# Antibody Fv replacements against a nuclear transport factor 2 family protein

The target is a nuclear transport factor 2 family protein from a Chloroflexota bacterium.

Target sequence: MADAGTKLTPQQKIEMARKAIEGTSRGEVNPEGFAREAVMRGSLMGEIKGRDAVVAALKKIPTMFEEFRQQPHAILADNDHVVALINLKVKSGGKTVEAQQVMVVHTNDQGQVTELWAMIEPEALKQIQKR

Starting Fv, numbered sequentially along each chain: VH: QVQLTESGPGLVAPSQSLSITCTVSGFSRSSKHVHWVRQPPGKGLEWLVVILRNGITQYNSALKSRLSISKDNSKSQVFLKMNSLQTDDTAMYYCARDVNMAYWGQGTTLTVSS VL: DIELTQSPATLSVTPGDSVSLSCRASQSIFFFFHWYQQKSHESPRLLIKYIRTLESGIPSRFSGSGSGTDFTLSINSVETEDFGMYFCQQTLFDPITFGGGTKLEIK

Predicted complex (target, then binder):
């Protein structure tokens, strides 16, 4: 647990984000990793507000598809942001779609997510949403 | 195409345990999210539990102490167990498959009676 | 638990009429909202997923609308095979919950 009086370093944020992204593919989501007023925005989910709803939605993502896998291949961070470049694999309606996904995360001093953006290539999104 | 078939004991006495099986055919084992849902006679639907493709389970919290779910991928079967049955557990029990419960079995009736 | 309140409890209509069924959630469930049909002595049948997306094989006379907490199922020109029970469902929060149902019956 990070010291409440000490900000997380960018490298610490990268490691936390890697674990969280890897865990999400398995439906593992830690509610304490999110601020109470957390907001998630993205291509698949639109806008979802509040810790409880964001956590619930993230836990549902693996159940919304026949297969769902996020594999981060680069993660960058500064004091307030984490950006993850992700190889996304989704099976939906019997068809597999592989795409690039960008995830942008804003964090507070405790390393909790305050804002999360998750965007995928428009053509891949069309294929995923085609039933 | 995709078929689900529930099988169970039909009639049980109060305080006994239920064990029912959902057998799934017509799709790959890697795509199986399976829910159990029950419907008392003449009433609405009550969700019980899901087992995800990766084995993670989520239970209706009101029933969690009495429920367990497991699966046997080699036989394409999912098992629901419920303990401490009472008469108000009398219902049609359905398994439903897929991310959106698009495929339902015919159901199996459970009657809990002396 | 998320409560889904369906209204009306019963709709009596003549084939050819157009109808709307309402479902209201006790708090926002965003787009995690679905409609089911259940005819007498049959298993539930998924009609519409994620508010407005028709499941494969469902006639285009069915449509869904709404957002957040207020949702509507519309049937354009009811046919005789449409009579039965209709349930709404939310899948965001555990436990997954269903509404109490609306019975669509012949007048």
């Amino acid at each position: 647990m990070a010291d409440a009086g000490t900000k997380l370093t960018p490298q610490q944020k990268i490691e936390m984000a890697r674990k969280a992204i890897e865990g999400t593919s398995r439906g593992e989501v830690n509610p304490e990793g999110f601020a109470r007023e957390a907001v998630m925005r993205g291509s698949l989910m639109g806008e979802i507000k509040g810790r409880d709803a964001v956590v619930a939605a993230l836990k549902k993502i693996p159940t919304m598809f026949e297969e769902f896998r996020q594999q981060p291949h680069a993660i960058l961070a500064d004091n307030d942001h984490v950006v993850a470049l992700i190889n996304l694999k989704v099976k939906s309606g019997g068809k597999t779609v592989e795409a690039q996904q960008v995830m942008v995360v804003h964090t507070n001093d405790q390393g909790q997510v305050t804002e999360l953006w998750a965007m995928i290539e428009p053509e891949a999104l069309k294929q995923i949403q085609k039933r | 195409q995709v078929q689900l078939t529930e099988s169970g004991p039909g009639l049980v006495a109060p305080s006994q345990s239920l064990s029912i099986t959902c057998t799934v055919s017509g799709f790959s084992r890697s795509s199986k999210h399976v829910h159990w849902v029950r419907q008392p006679p003449g009433k609405g639907l009550e969700w019980l539990v899901v087992i995800l493709r990766n084995g993670i389970t989520q239970y209706n919290s009101a029933l969690k102490s009495r429920l367990s779910i497991s699966k046997d991928n080699s036989k394409s079967q999912v098992f629901l167990k419920m303990n401490s049955l009472q008469t108000d557990d009398t219902a049609m029990y359905y398994c439903a498959r897929d991310v959106n419960m698009a495929y339902w079995g015919q159901g199996t009736t459970l009657t809990v009676s002396s | 638990d998320i409560e889904l309140t369906q209204s009306p409890a019963t709709l009596s209509v003549t084939p050819g009429d157009s109808v709307s069924l309402s479902c209201r959630a006790s708090q926002s469930i965003f787009f995690f909202f679905h409609w089911y049909q259940q005819k007498s002595h049959e298993s539930p049948r998924l009609l519409i997923k994620y508010i407005r997306t028709l499941e494969s094989g469902i006639p285009s006379r069915f449509s869904g609308s709404g957002s957040g907490t207020d949702f509507t199922l519309s049937i354009n020109s009811v046919e005789t095979e449409d009579f039965g029970m209709y349930f709404c469902q939310q899948t965001l929060f555990d436990p997954i919950t269903f509404g109490g149902g609306t019975k669509l019956e012949i007048k």

All structures and changes in binding described here are computed predictions, not measurements.

## Light-chain S56Y

The light-chain replacement S56Y is predicted to be tolerated, with affinity about unchanged. Neither serine nor tyrosine at this CDR-L2 position keeps a steady contact with the target, which probably explains the indifference. Heavy-chain K32 gains a salt bridge to target E66, without evident benefit. The starting Fv remains the template, the best design so far and the basis for the next mutant.

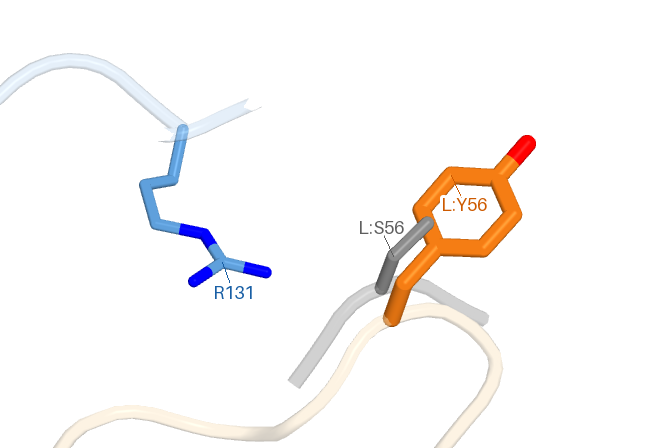
Light-chain S56Y and target R131, with the old side chain in gray, the new one in orange and the target in blue. Throughout, dashed lines are the polar contacts of just the one model drawn; only those that persist from model to model count as bonds in the text.

## Light-chain D94V

Predicted affinity falls sharply with light-chain D94V, and the mutant is discarded. In the template, this CDR-L3 aspartate only grazes target K60. The mutant cannot be placed reliably on the target, so its contacts are unknown. A negative charge near the lysine may matter more than the slight contact suggests, or aspartate may support the shape of the loop.

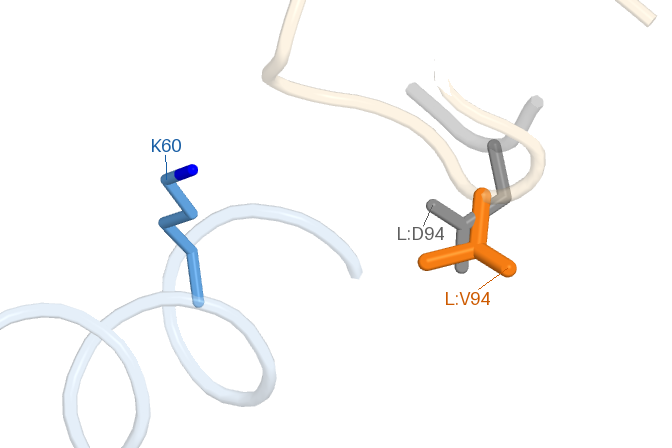
Light-chain D94V with target K60.

## Heavy-chain S31G

Heavy-chain S31G leaves predicted affinity essentially level, and the template stays the same. The CDR-H1 serine rests against target E66, whereas glycine makes no lasting contact. Heavy-chain R53 also comes near the like-charged target K91. The serine contact appears to contribute little.

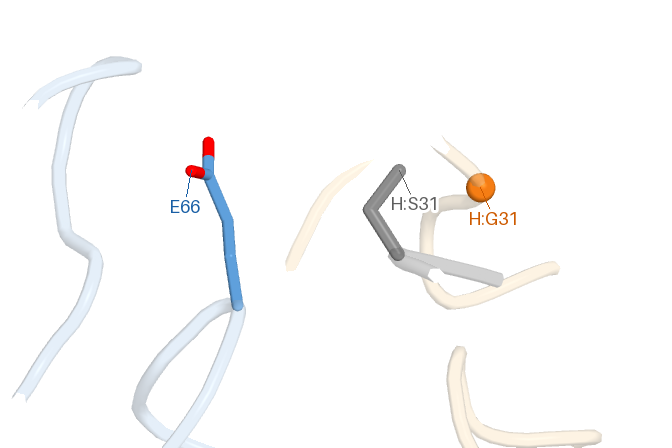
Heavy-chain S31G with target E66.

## Light-chain L92R

Light-chain L92R is predicted to be severely damaging and is not kept. The CDR-L3 leucine lies against target A56 and A57, a small nonpolar patch on a helix. Arginine instead hydrogen-bonds to the backbone of target M45 and E47, and the Fv shifts its position. Light-chain F30 leaves target I48 and A53 for L44, while target T63 loses heavy-chain V99 and forms new contacts with heavy-chain H33 and Q58. A long, charged side chain probably suits the alanine patch poorly, and the new interactions do not seem to compensate.

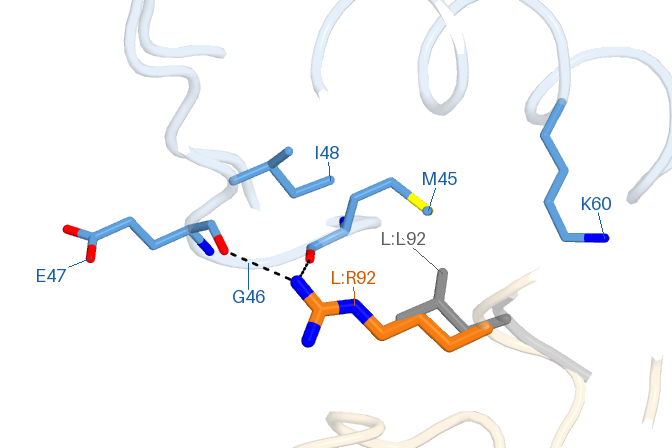
Light-chain L92R, with the old binder overlaid on the new pose, and target M45, G46, E47, I48 and K60.

## Light-chain L92F

With light-chain L92F, predicted affinity decreases, so the template keeps leucine. Phenylalanine retains the contacts with target A56 and A57 and extends to A53, and heavy-chain R53 gains a salt bridge to target E67. However, light-chain F32 loses target A57, and light-chain Y50 loses target M64. The ring is suitably nonpolar, but its shape may disturb the packing around it.

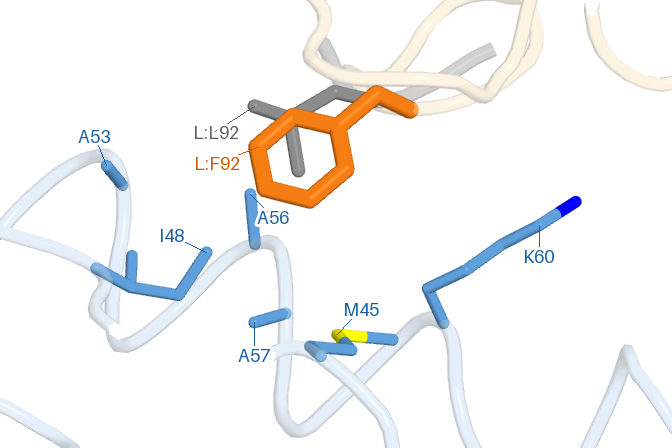
Light-chain L92F with target residues including A53, A56 and A57.

## Light-chain L92M

Light-chain L92M brings a large fall in predicted affinity and is set aside. Methionine covers target A56 and A57 as leucine does. The changes elsewhere match those with phenylalanine: heavy-chain R53 pairs with target E67, while light-chain F32 and Y50 lose target A57 and M64, respectively. These contacts do not explain why methionine costs more. Together, the mutants at this position suggest that the compact, branched shape of leucine matters as well as its hydrophobicity.

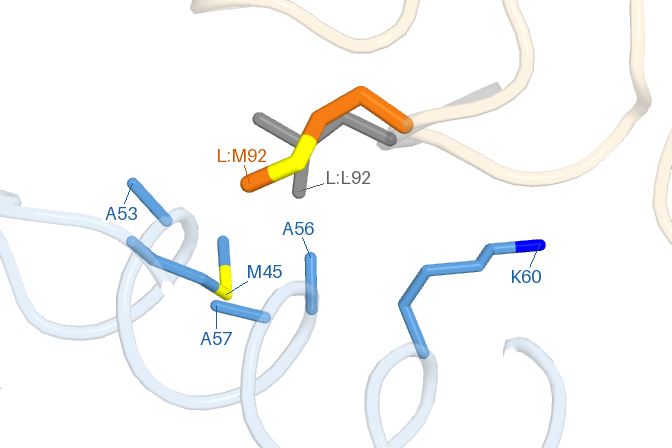
Light-chain L92M with target M45, A53, A56, A57 and K60.

## Light-chain F30Y

Predicted affinity rises with light-chain F30Y, and this mutant becomes the template. The CDR-L1 phenylalanine contacts target I48 and A53. Tyrosine keeps the I48 contact, gives up A53 and hydrogen-bonds to the backbone of target K49. Its hydroxyl plausibly satisfies an exposed polar group on the strand while the ring continues to cover the isoleucine.

Elsewhere, heavy-chain R53 settles against target E67 in a salt bridge, though close to the positive target K91. Light-chain F32 loses target A57, so that loss alone is unlikely to explain the results at light-chain position 92.

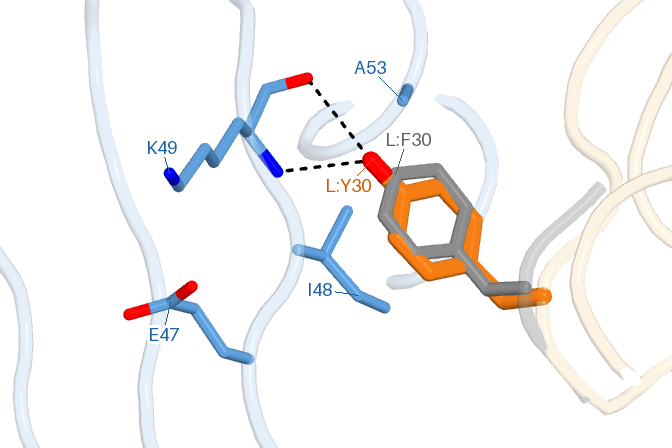
Light-chain F30Y with target E47, I48, K49 and A53.

## Heavy-chain S31K

Heavy-chain S31K is predicted to be tolerated, but offers no gain and is not adopted. Serine only brushes target E66 in the current template, and lysine finds no stable partner, although heavy-chain R53 gains contact with that glutamate. An opposite charge nearby does not guarantee a salt bridge, perhaps because a flexible, exposed lysine is well satisfied by water.

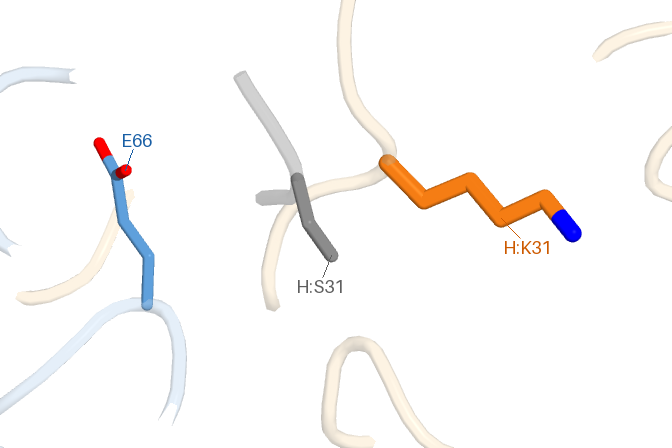
Heavy-chain S31K with target E66.

## Heavy-chain S31P

Predicted affinity holds steady with heavy-chain S31P, and the template is retained. Proline lacks the marginal contact of serine with target E66, and heavy-chain Q58 loses a hydrogen bond to the backbone of target K59. Glycine, lysine and proline differ greatly in size, charge and flexibility, so their similar outcomes suggest that the interface asks little of this position.

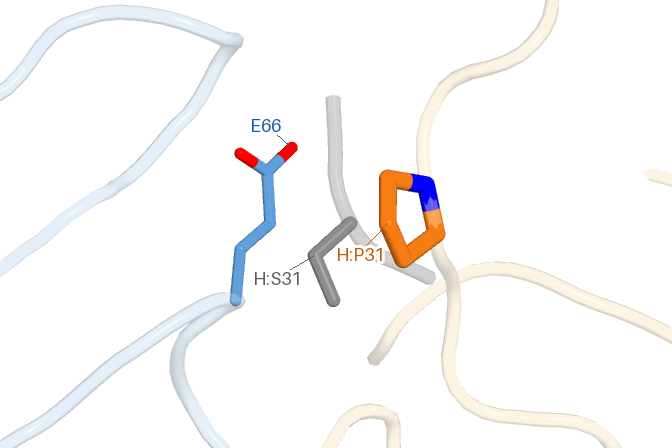
Heavy-chain S31P with target E66.

## Light-chain T91F

Light-chain T91F is predicted to be advantageous and joins F30Y in the template. The CDR-L3 threonine uses its backbone to hydrogen-bond with target K60, whereas phenylalanine only skims target K60 and M64. These direct contacts do not account for the gain. Light-chain F32, however, gains contacts with target I48 and A57, so the new ring may act indirectly by positioning nearby side chains against the nonpolar surface.

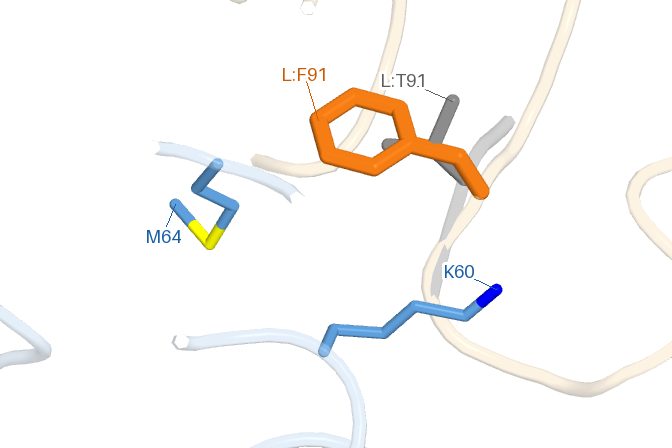
Light-chain T91F with target K60 and M64.

## Heavy-chain R53L

The heavy-chain R53L mutant has about the same predicted affinity as the template and is not carried forward. The CDR-H2 arginine forms a salt bridge with target E67 but also sits near target K91, while leucine has no persistent target contact. Removing the charge removes both an attraction and a repulsion, which may roughly cancel.

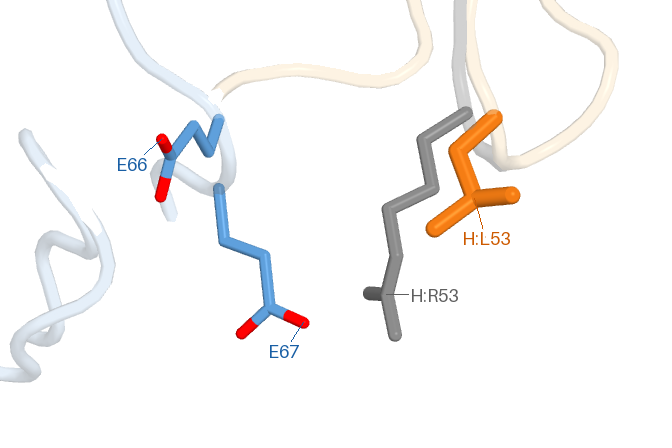
Heavy-chain R53L with target E66 and E67.

## Heavy-chain V99N

In CDR-H3, heavy-chain V99N is predicted to be tolerated without improving on the template, which keeps valine. Valine lies against target M64, F65 and E66. Asparagine stays against M64 and F65, drops E66 and adds a hydrogen bond to the backbone of target M64. That bond may just repay the cost of withdrawing a polar amide from water.

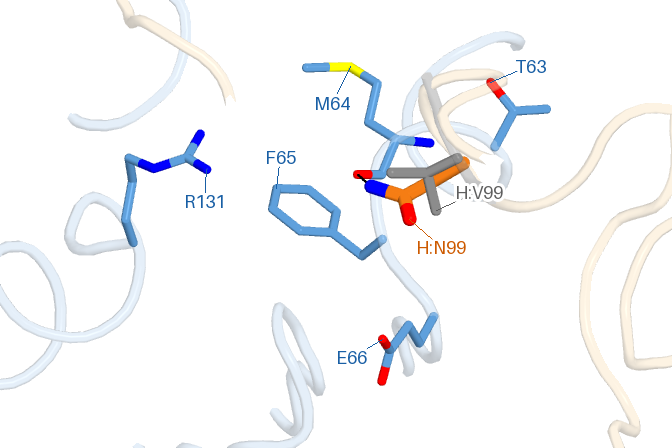
Heavy-chain V99N with target residues including T63, M64, F65 and E66.

## Light-chain F93L

Predicted affinity decreases with light-chain F93L, and the replacement is dropped. The CDR-L3 phenylalanine spans target A53 and A56, about a helical turn apart, but leucine reaches only A56. Alanines present a shallow surface, which a broad ring probably covers better than a smaller aliphatic side chain.

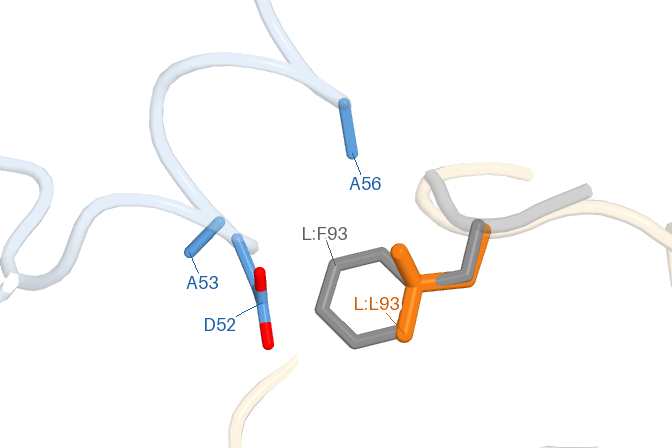
Light-chain F93L with target D52, A53 and A56.

## Light-chain F32L

Light-chain F32L makes little difference to predicted affinity, so the template is unchanged. The CDR-L1 phenylalanine touches target M45, I48, A57 and M64, of which leucine keeps only M45. Heavy-chain Q58 gains a hydrogen bond to target K60, which may offset part of the loss, but the contacts do not fully explain the tolerance. The result also casts doubt on better light-chain F32 packing as the whole explanation for T91F.

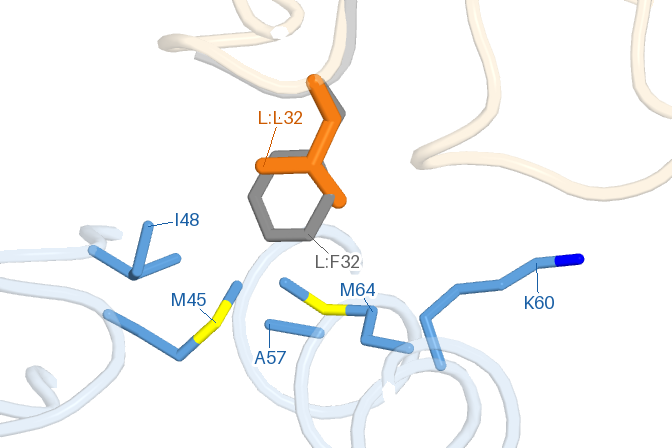
Light-chain F32L with target M45, I48, A57, K60 and M64.

## Heavy-chain L52F

Heavy-chain L52F is predicted to be damaging and is not retained. The CDR-H2 leucine fits against target P62 and T63. Phenylalanine contacts only T63, and heavy-chain H33 loses its packing against target E66. The larger, stiffer side chain thus covers less of the target, possibly because it cannot settle into the space that leucine occupies.

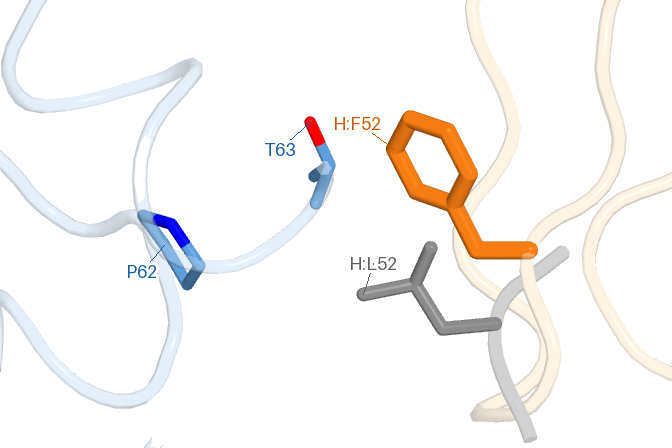
Heavy-chain L52F with target P62 and T63.

## Light-chain Y30V

With light-chain Y30V, predicted affinity falls, and the template keeps tyrosine. Tyrosine lies on target I48 and hydrogen-bonds to the backbone of target K49, whereas valine holds no steady contact. Valine is probably too short to reach the strand. Together with the phenylalanine comparison, this suggests that the ring supplies reach and packing, and the hydroxyl adds a polar anchor.

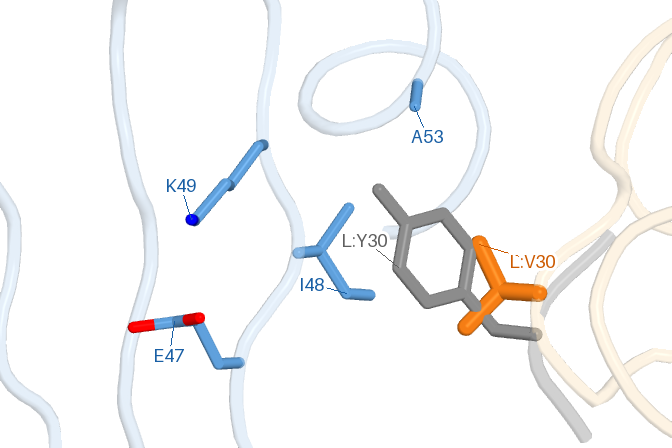
Light-chain Y30V with target E47, I48, K49 and A53.

## The design with light-chain F30Y and T91F

The best design overall carries light-chain F30Y and T91F with an unchanged heavy chain. Its predicted affinity is far higher than that of the starting Fv, and its interface is modelled with confidence.

Final Fv: VH: QVQLTESGPGLVAPSQSLSITCTVSGFSRSSKHVHWVRQPPGKGLEWLVVILRNGITQYNSALKSRLSISKDNSKSQVFLKMNSLQTDDTAMYYCARDVNMAYWGQGTTLTVSS VL: DIELTQSPATLSVTPGDSVSLSCRASQSIYFFFHWYQQKSHESPRLLIKYIRTLESGIPSRFSGSGSGTDFTLSINSVETEDFGMYFCQQFLFDPITFGGGTKLEIK

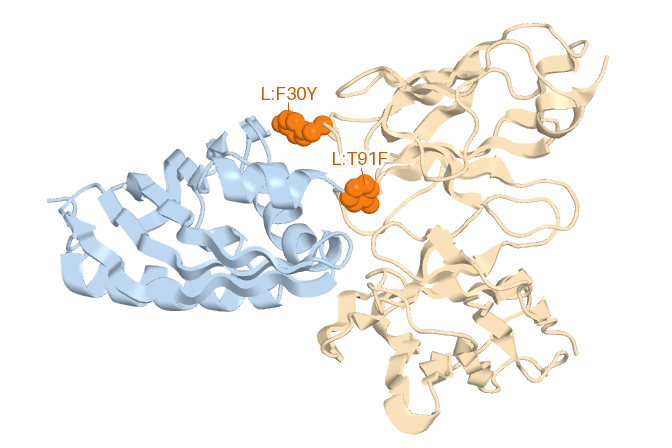
The whole final complex, with the target in pale blue, the Fv in pale orange and the side chains from light-chain F30Y and T91F as orange spheres.

## What the predictions favor

The predictions favor a largely nonpolar light-chain surface over target M45, I48, A53, A56, A57 and M64. Among the residues tried, light-chain position 30 does best with tyrosine, which covers target I48 and bonds to the K49 backbone. The target's helical alanines favor leucine at light-chain 92 and phenylalanine at light-chain 93. Phenylalanine is preferred to threonine at light-chain 91, although it makes little direct contact. Aspartate is favored at light-chain 94, where it forms a salt bridge with target K60 in the final model. Light-chain F31, F32 and Y50 cover the target's M45 and M64, and leucine can stand in for F32.

On the heavy chain, leucine at position 52 suits target P62 and T63, and position 99 accepts either valine or asparagine beside target M64 and F65. Heavy-chain H33 and Q58 bond to the backbone of target F65 and K59, respectively, and heavy-chain I56 contacts target R26, but no mutant tests their importance. Heavy-chain positions 31 and 53 accept the replacements tried without a predicted gain.

The predictions argue most strongly against arginine or methionine at light-chain 92 and valine at light-chain 94. They also disfavor phenylalanine in place of leucine at light-chain 92 or heavy-chain 52, and smaller aliphatic residues in place of the rings at light-chain 30 and 93.